Scientist: Our target is a peroxiredoxin family protein from Psychromonas, possibly one domain of it. Peroxiredoxins are enzymes that break down peroxides. The target sequence: MMIKYINADHLQDLMEAKKTCILNIVAAWCTDCTEQAKNVHSFAHSFTEKGISVFQINVQDEKNLFISPLHQQLTCLFGGHGFPRTILIKQGKIVDADNIEVISKKQLAQLADKFKKQLNLD
The binder is a nanobody, numbered straight along the chain. The starting sequence: QVQLQESGGGLVQPGGSLRLSCAASGDTPRIFVVGWYRQSPGKQRELVATIRINGLTYHVYSVKGRFTISRENAKNAWYLQMNSLKPEDTGVYYCHAYQKGLGDSWGQGTQVTVSS

Structure prediction before any mutation:
């Protein structure tokens, strides 16, 4: 139904618990992230209906300044600079992290189709 | 909180190797991730590699294949094996630890100099 905001500790727990989920990495200063927010609800809805959680984490409150070393480490782990970044995690492993600035409703629908194929969902 | 002490830095020729050590003492429970960072003069501290409590490692692209982060479980110690060193690897190397619920800790740093 909706995207759940998480902190860095929760993300670490999800990775260690080998969860399958979608992660959206954003920065609070990022205007592309604000634009994506207008469209991302419908993207998330189709996954939550199928039991796949969609999480969002903010890693920078100010441009080029990570909230903490842990936020920087997680951002680097998932592919580095480029927001918003939308990632498929399967059983605690990064499967697809190369989705940067997927913003429009059309682009997000295409990404949803790609992720559903990677998850073997009908 | 944990106290961290780095060692193993020094002067080395290009193509050479060094092994950095990070020893943890004090309040060591719940160390969730350990990382190595480096800093050249006039630049920000940059991530080099991390190792998580579950053994998962990450290395930045510029050091992948040359550097390896590891952990010695019996010693509360972590290592950065640095092979094929280049002049651009020169800097002060810092150990970082994150303790879940307690926060971040840093060592004092150890100098690595790769002279041409």
How does this first template sit on the target?

Colleague: The predictions don't settle on a placement, so no contact between the two proteins can be trusted yet. Nothing here comes from laboratory measurement: the structures and the binding effects are all computed.

Scientist: Round one is D104G, in the binder's CDR3. It trades an acidic side chain for none at all. What happens?

Colleague: Computed binding goes down, so D104 stays in the template. Neither version has a dependable pose, so the contacts can't tell us why. What is certain is that the replacement removes a negative charge and the whole side chain.

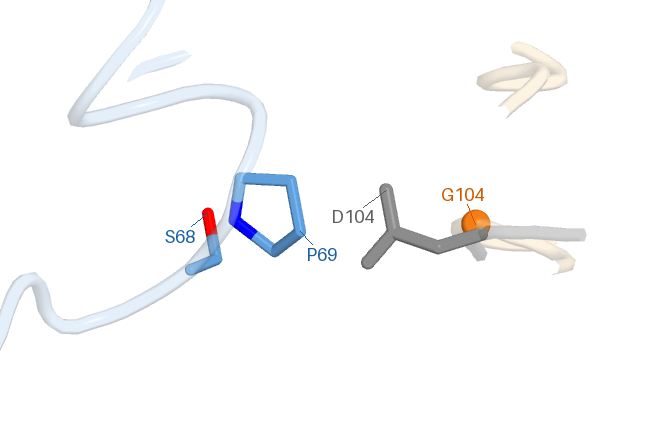
D104G in close-up, with the old side chain gray, the new residue orange, and target residues S68 and P69 blue. Only one of the repeated predictions is pictured each time, with dashes for its possible hydrogen bonds; the text follows the consensus of the predictions, so the two can differ.

Scientist: Next is Y98F, also in the binder's CDR3. The ring stays and the hydroxyl goes.

Colleague: This replacement is predicted to weaken binding, and Y98 is kept. The placement is unsettled before and after, so there is no contact to blame. The lost hydroxyl may matter, since it is the only chemical difference between the two side chains.

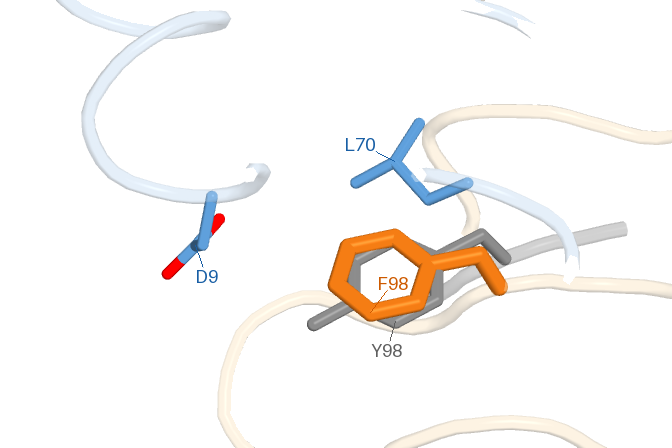
Y98F in close-up, with target residues D9 and L70.

Scientist: Round three moves to CDR1 with V33E, a small greasy side chain exchanged for a longer, negatively charged one.

Colleague: The modelled interaction gets weaker, and the template keeps V33. Again neither pose is reliable enough to show what residue 33 touches. A charge in place of a hydrophobic group is a big change of character, but linking it to the result is only a guess.

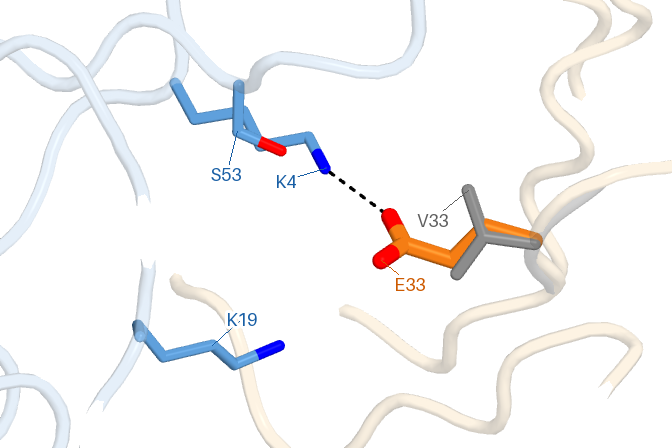
V33E in close-up, the old binder laid onto the new pose, with target residues K4, K19 and S53.

Scientist: Back to binder position 104 with D104S, which gives a small polar side chain without the charge.

Colleague: Down again in computed binding, so the aspartate remains. There is still no trustworthy pose on either side. Serine and glycine both lack the acid, and both rank below it, so the negative charge may be useful here.

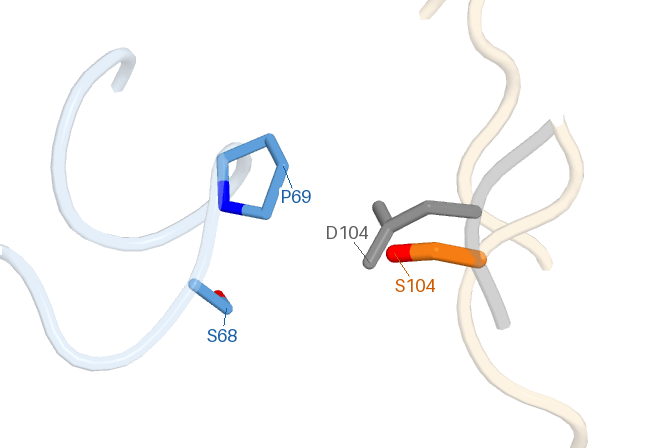
D104S in close-up, with target residues S68 and P69.

Scientist: And Y98G, which strips the binder's tyrosine down to a bare backbone?

Colleague: Y98G is predicted to weaken binding, and the template is unchanged. The contacts remain undefined, so they explain nothing. Phenylalanine and glycine have now both fallen short of tyrosine, and the hydroxyl is what both of them lack.

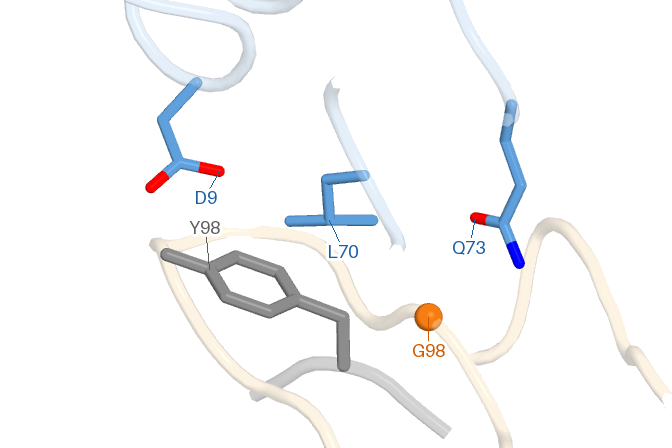
Y98G in close-up, with target residues D9, L70 and Q73.

Scientist: Round six is F32R in CDR1, an aromatic ring exchanged for a long, positively charged side chain.

Colleague: Computed binding goes up by a large margin, and F32R becomes the new template. F32 had no dependable contacts. R32 sits against a helix of the target, where it forms salt bridges with D9, D13 and E16, hydrogen-bonds to the backbone of D9 and lies against Q12. The likely reason is charge: a positive side chain suits a cluster of three acids.

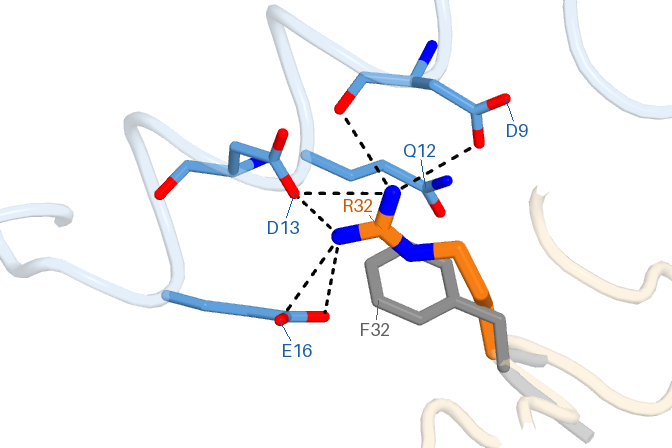
F32R in close-up, with target residues D9, Q12, D13 and E16.

Scientist: On that template, G55I puts a branched hydrophobic side chain into CDR2, where there was none.

Colleague: The modelled interaction gets plainly stronger, and I55 is carried forward. Oddly, neither G55 nor I55 holds a steady contact with the target. The changes are elsewhere in the binder: V33 now rests on target L70, L47 on Q72, and T50 hydrogen-bonds to Q73, while R52 loses its hydrogen bond to Q12. Any benefit from I55 is therefore probably indirect, and the contacts don't show how it arises.

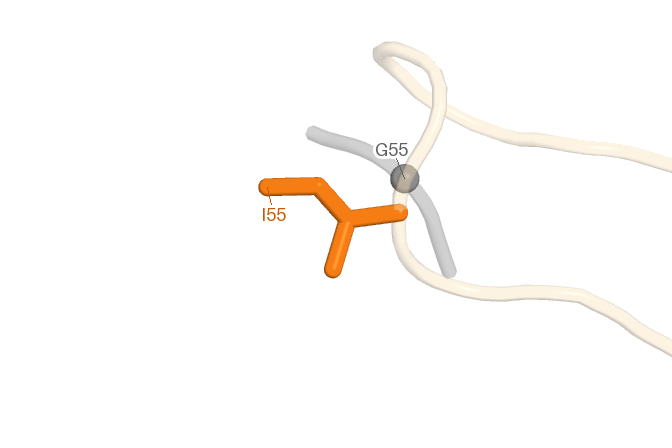
G55I in close-up, the old binder laid onto the new pose, with no target residue near enough to be drawn.

Scientist: Now G35D, in the binder's CDR1. What does the glycine do before it is replaced?

Colleague: G35D is predicted to weaken binding severely, so G35 stays. The glycine only grazes target Q73. With aspartate there, the predicted placement dissolves and no contacts can be read. Perhaps the added side chain or its charge is poorly tolerated, though one variant can't say which.

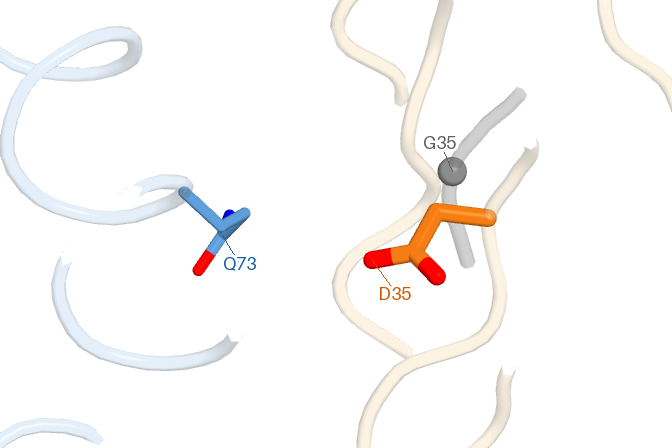
G35D in close-up, with target residue Q73.

Scientist: Then G35F tries the same position with a large, uncharged aromatic ring.

Colleague: Another large drop in computed binding, and the template still has G35. F35 does gain contacts, lying against P69, L70 and Q73 of the target, but the whole pose shifts. Binder L47 comes away from Q73, T50 from L77 and R52 from M15, although R52 picks up hydrogen bonds to Q12 and Q73. Since a neutral ring fails as the acid did, size looks like the shared problem.

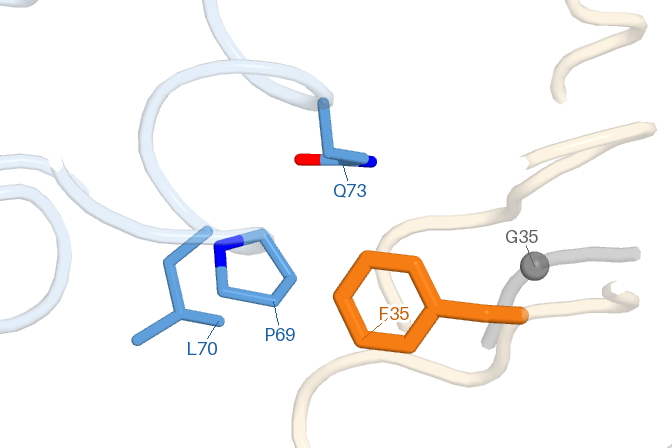
G35F in close-up, with target residues P69, L70 and Q73.

Scientist: Round ten returns to CDR3 with D104E. The charge is the same and the side chain is slightly longer. Can that matter?

Colleague: By a lot: computed binding rises strongly, and E104 joins the template. D104 merely rests on target P69. E104 hydrogen-bonds to S68 and to the backbone of L70, and also lies against L70. The extra length probably lets the acid reach partners that aspartate misses.

Other contacts move too. Binder R32 drops its salt bridges with D9 and D13 but now also lies along E16, and Y98 no longer rests on D9. The backbone of G35 gains a hydrogen bond to Q73, and the side chain of Y37 gains one to the backbone of P69.

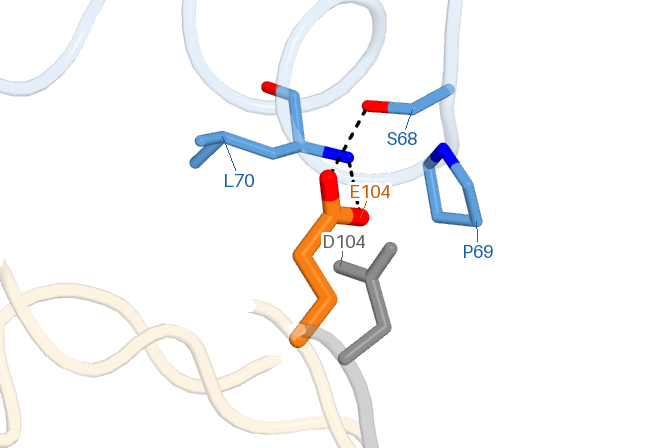
D104E in close-up, with target residues S68, P69 and L70.

Scientist: With E104 in place, R52L swaps a charged CDR2 side chain for a hydrophobic one.

Colleague: Computed binding is about the same, so the template keeps R52. Arginine hydrogen-bonds to target Q12 and rests on M15; leucine keeps only M15. Elsewhere, R32 regains its salt bridge with D13, L47 reaches C76 and I55 reaches M15, while R32 leaves the side of E16 and Y37 loses P69. Leucine's hydrophobic character suits M15, which may help offset the lost hydrogen bond.

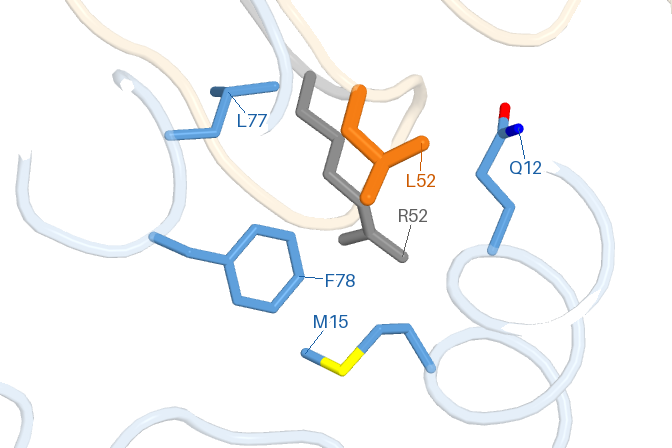
R52L in close-up, with target residues Q12, M15, L77 and F78.

Scientist: What about R52F, an aromatic ring at the same binder position?

Colleague: Little changes in the modelled interaction, and R52 is retained. F52 gives up the hydrogen bond to Q12 but spreads over target Q12, M15 and E16. The shifts elsewhere match those seen with leucine. Arginine, leucine and phenylalanine all rest on M15, so that shared contact may be why the position is forgiving.

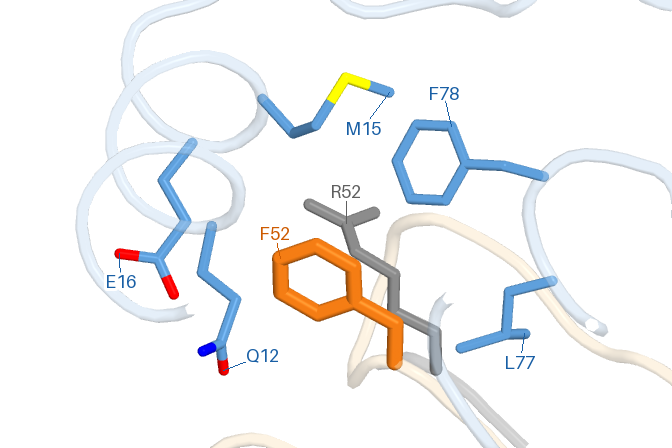
R52F in close-up, with target residues Q12, M15, E16, L77 and F78.

Scientist: Round thirteen is G101L, which adds a hydrophobic side chain in the binder's CDR3.

Colleague: This is predicted to weaken binding greatly, so G101 stays. The glycine's backbone hydrogen-bonds to target D9; with leucine that bond is gone and only a faint touch remains. Binder R32 regains salt bridges with D9 and D13, and Y98 rests on D9 again, but Y37 loses its contacts with P69. Leucine's bulk is the likeliest culprit, as glycine has no side chain to accommodate.

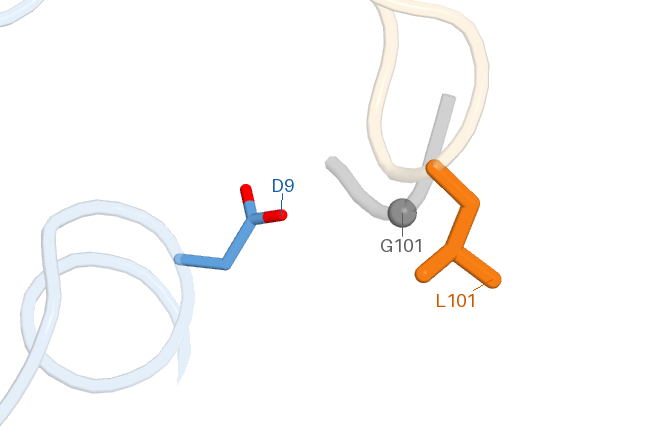
G101L in close-up, with target residue D9.

Scientist: H96N is also in CDR3, an aromatic, polar side chain replaced by a smaller polar one.

Colleague: Computed binding goes down, and H96 remains. Histidine rests on target P69 and hydrogen-bonds to Q73. Asparagine keeps the hydrogen bond but loses P69, probably because it lacks the ring. Binder Y37 lets go of P69 as well. R32 regains salt bridges with D9 and D13, yet the prediction still falls.

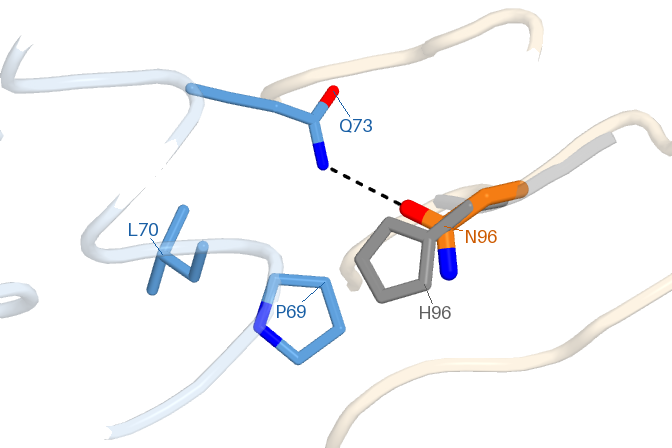
H96N in close-up, with target residues P69, L70 and Q73.

Scientist: Round fifteen is P29F, in CDR1. Does residue 29 touch the target at all?

Colleague: Not steadily, either as proline or as phenylalanine, yet the modelled interaction becomes far weaker. P29 is kept. Around it, G35 loses its backbone hydrogen bond to target Q73 and Y37 loses its own to the backbone of P69, while R32 gains salt bridges with D9 and D13. Those shifts accompany the drop, but they don't establish its cause.

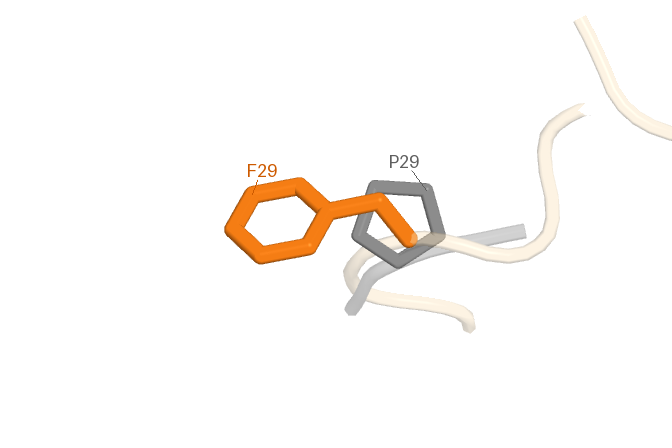
P29F in close-up, with no target residue near enough to be drawn.

Scientist: Then L102M, one hydrophobic side chain for another in CDR3.

Colleague: No real change in computed binding, and the template keeps L102. Neither residue makes a steady contact with the target, and no other contact changes. Two hydrophobic side chains of similar size, away from the target, would be expected to behave alike.

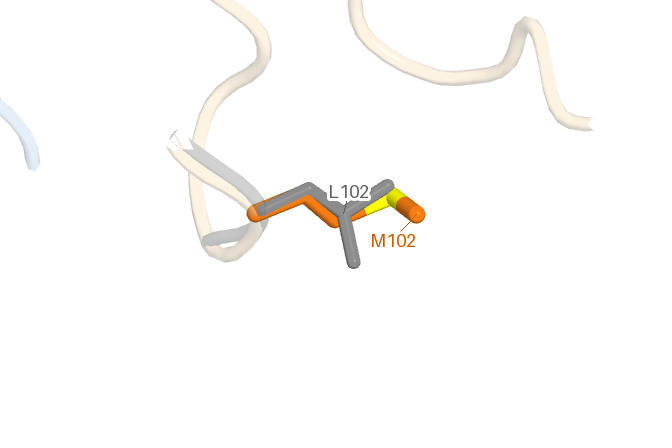
L102M in close-up, with no target residue near enough to be drawn.

Scientist: Position 98 again, now that the pose is defined: Y98H, with a smaller, more polar ring.

Colleague: Y98H is predicted to weaken binding, and the tyrosine stays. Y98 lies against target A8, Q12 and L70, and hydrogen-bonds to both the side chain and the backbone of D9. Histidine keeps L70 and the D9 side chain but loses the rest. Binder R52 and K100 also lose contacts with Q12, and Y37 leaves Q73. The smaller ring probably covers less of the surface.

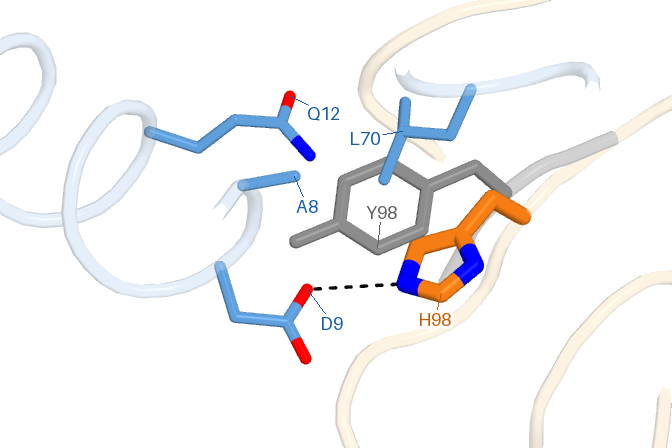
Y98H in close-up, with target residues A8, D9, Q12 and L70.

Scientist: G35R puts a long, positive side chain at binder position 35. Arginine suited position 32, so does it suit this one?

Colleague: No, computed binding falls sharply and G35 is retained. The glycine's backbone hydrogen bond to target Q73 can no longer be relied on, because the predicted placement is lost. Negative, neutral and positive side chains have now all failed here, which points to bulk rather than charge.

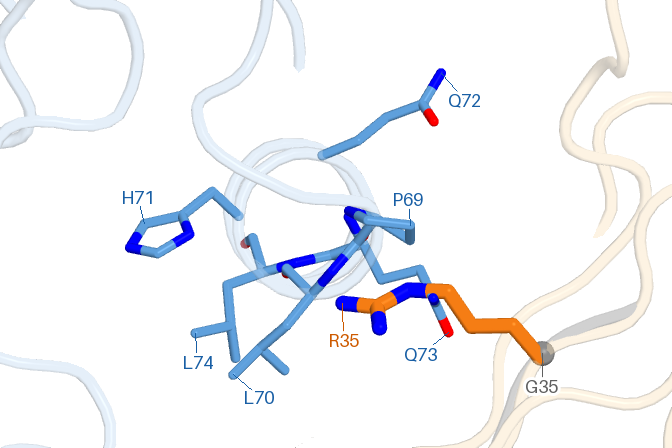
G35R in close-up, the variant laid onto the earlier design's pose, with target residues P69, L70, H71, Q72, Q73 and L74.

Scientist: And Y98K, a flexible positive chain in place of the ring, close to the acidic D9 of the target?

Colleague: The modelled interaction gets much weaker, and the template keeps Y98. With lysine the placement is no longer defined, so none of tyrosine's contacts with A8, D9, Q12 and L70 can be counted on. A positive charge evidently doesn't make up for the missing aromatic ring and hydroxyl in the predictions.

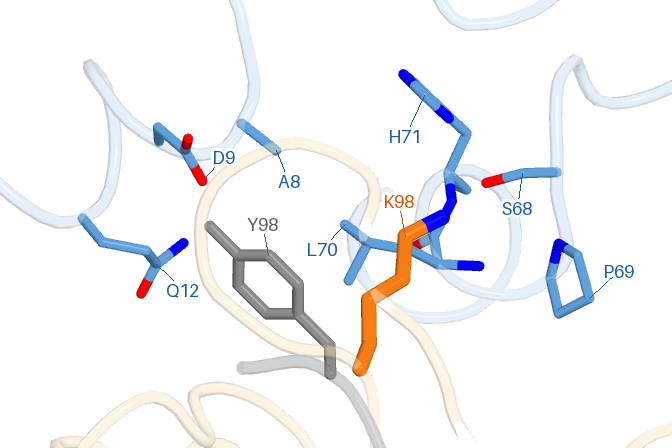
Y98K in close-up, the variant laid onto the earlier design's pose, with target residues A8, D9, Q12, S68, P69, L70 and H71.

Scientist: So which design ends up best overall?

Colleague: The template carrying F32R, G55I and D104E. It is predicted to bind far better than the starting design, and its pose is now well defined. Whether it binds in reality is unknown. The best sequence: QVQLQESGGGLVQPGGSLRLSCAASGDTPRIRVVGWYRQSPGKQRELVATIRINILTYHVYSVKGRFTISRENAKNAWYLQMNSLKPEDTGVYYCHAYQKGLGESWGQGTQVTVSS

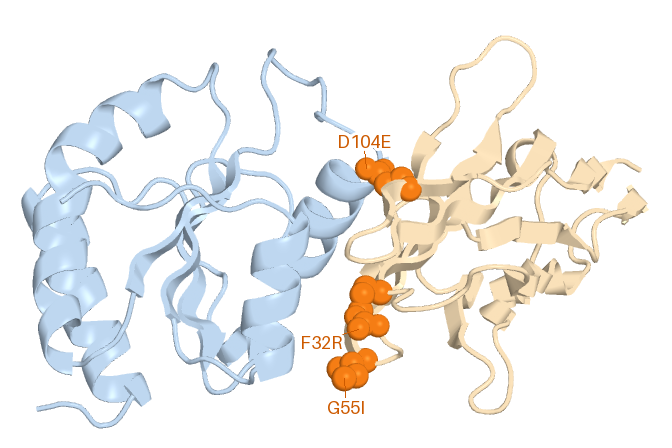
The whole complex, target pale blue and binder pale orange, with the side chains that differ from the start as orange spheres.

Scientist: What does this target want from a binder, then?

Colleague: The predictions favor matching two neighboring patches. The first is the acidic helix with D9, D13 and E16. It favors a positive side chain at binder position 32, where arginine keeps its salt bridge with E16 in the best design. K100 adds salt bridges with D13 and E16, though no replacement tests it.

The second patch runs from S68 to L77. It favors an acid at position 104, with glutamate's length over aspartate; glycine and serine did worse, though they were tried before the pose was defined. H96 appears to earn its place by pairing a ring against P69 with a hydrogen bond to Q73. V33 rests on L70 and Q73, which suits a hydrophobic residue, and glutamate there ranked lower, again in an undefined pose. Y37, L47 and T50 also touch this patch, but remain untested.

Tyrosine at 98 bridges both patches, and phenylalanine, glycine, histidine and lysine all rank below it. Keep both its ring and its hydroxyl.

Scientist: And what should a designer avoid?

Colleague: Side chains at 35, where all three tried were strongly unfavorable, and leucine at 101, the only replacement tested there. Leave P29 alone too, even though the contacts don't say why phenylalanine hurts. Positions 52 and 102 look more tolerant of the hydrophobic replacements tried. Isoleucine at 55 is favored, but without a direct contact to explain it, so it is a weaker rule to carry to other designs.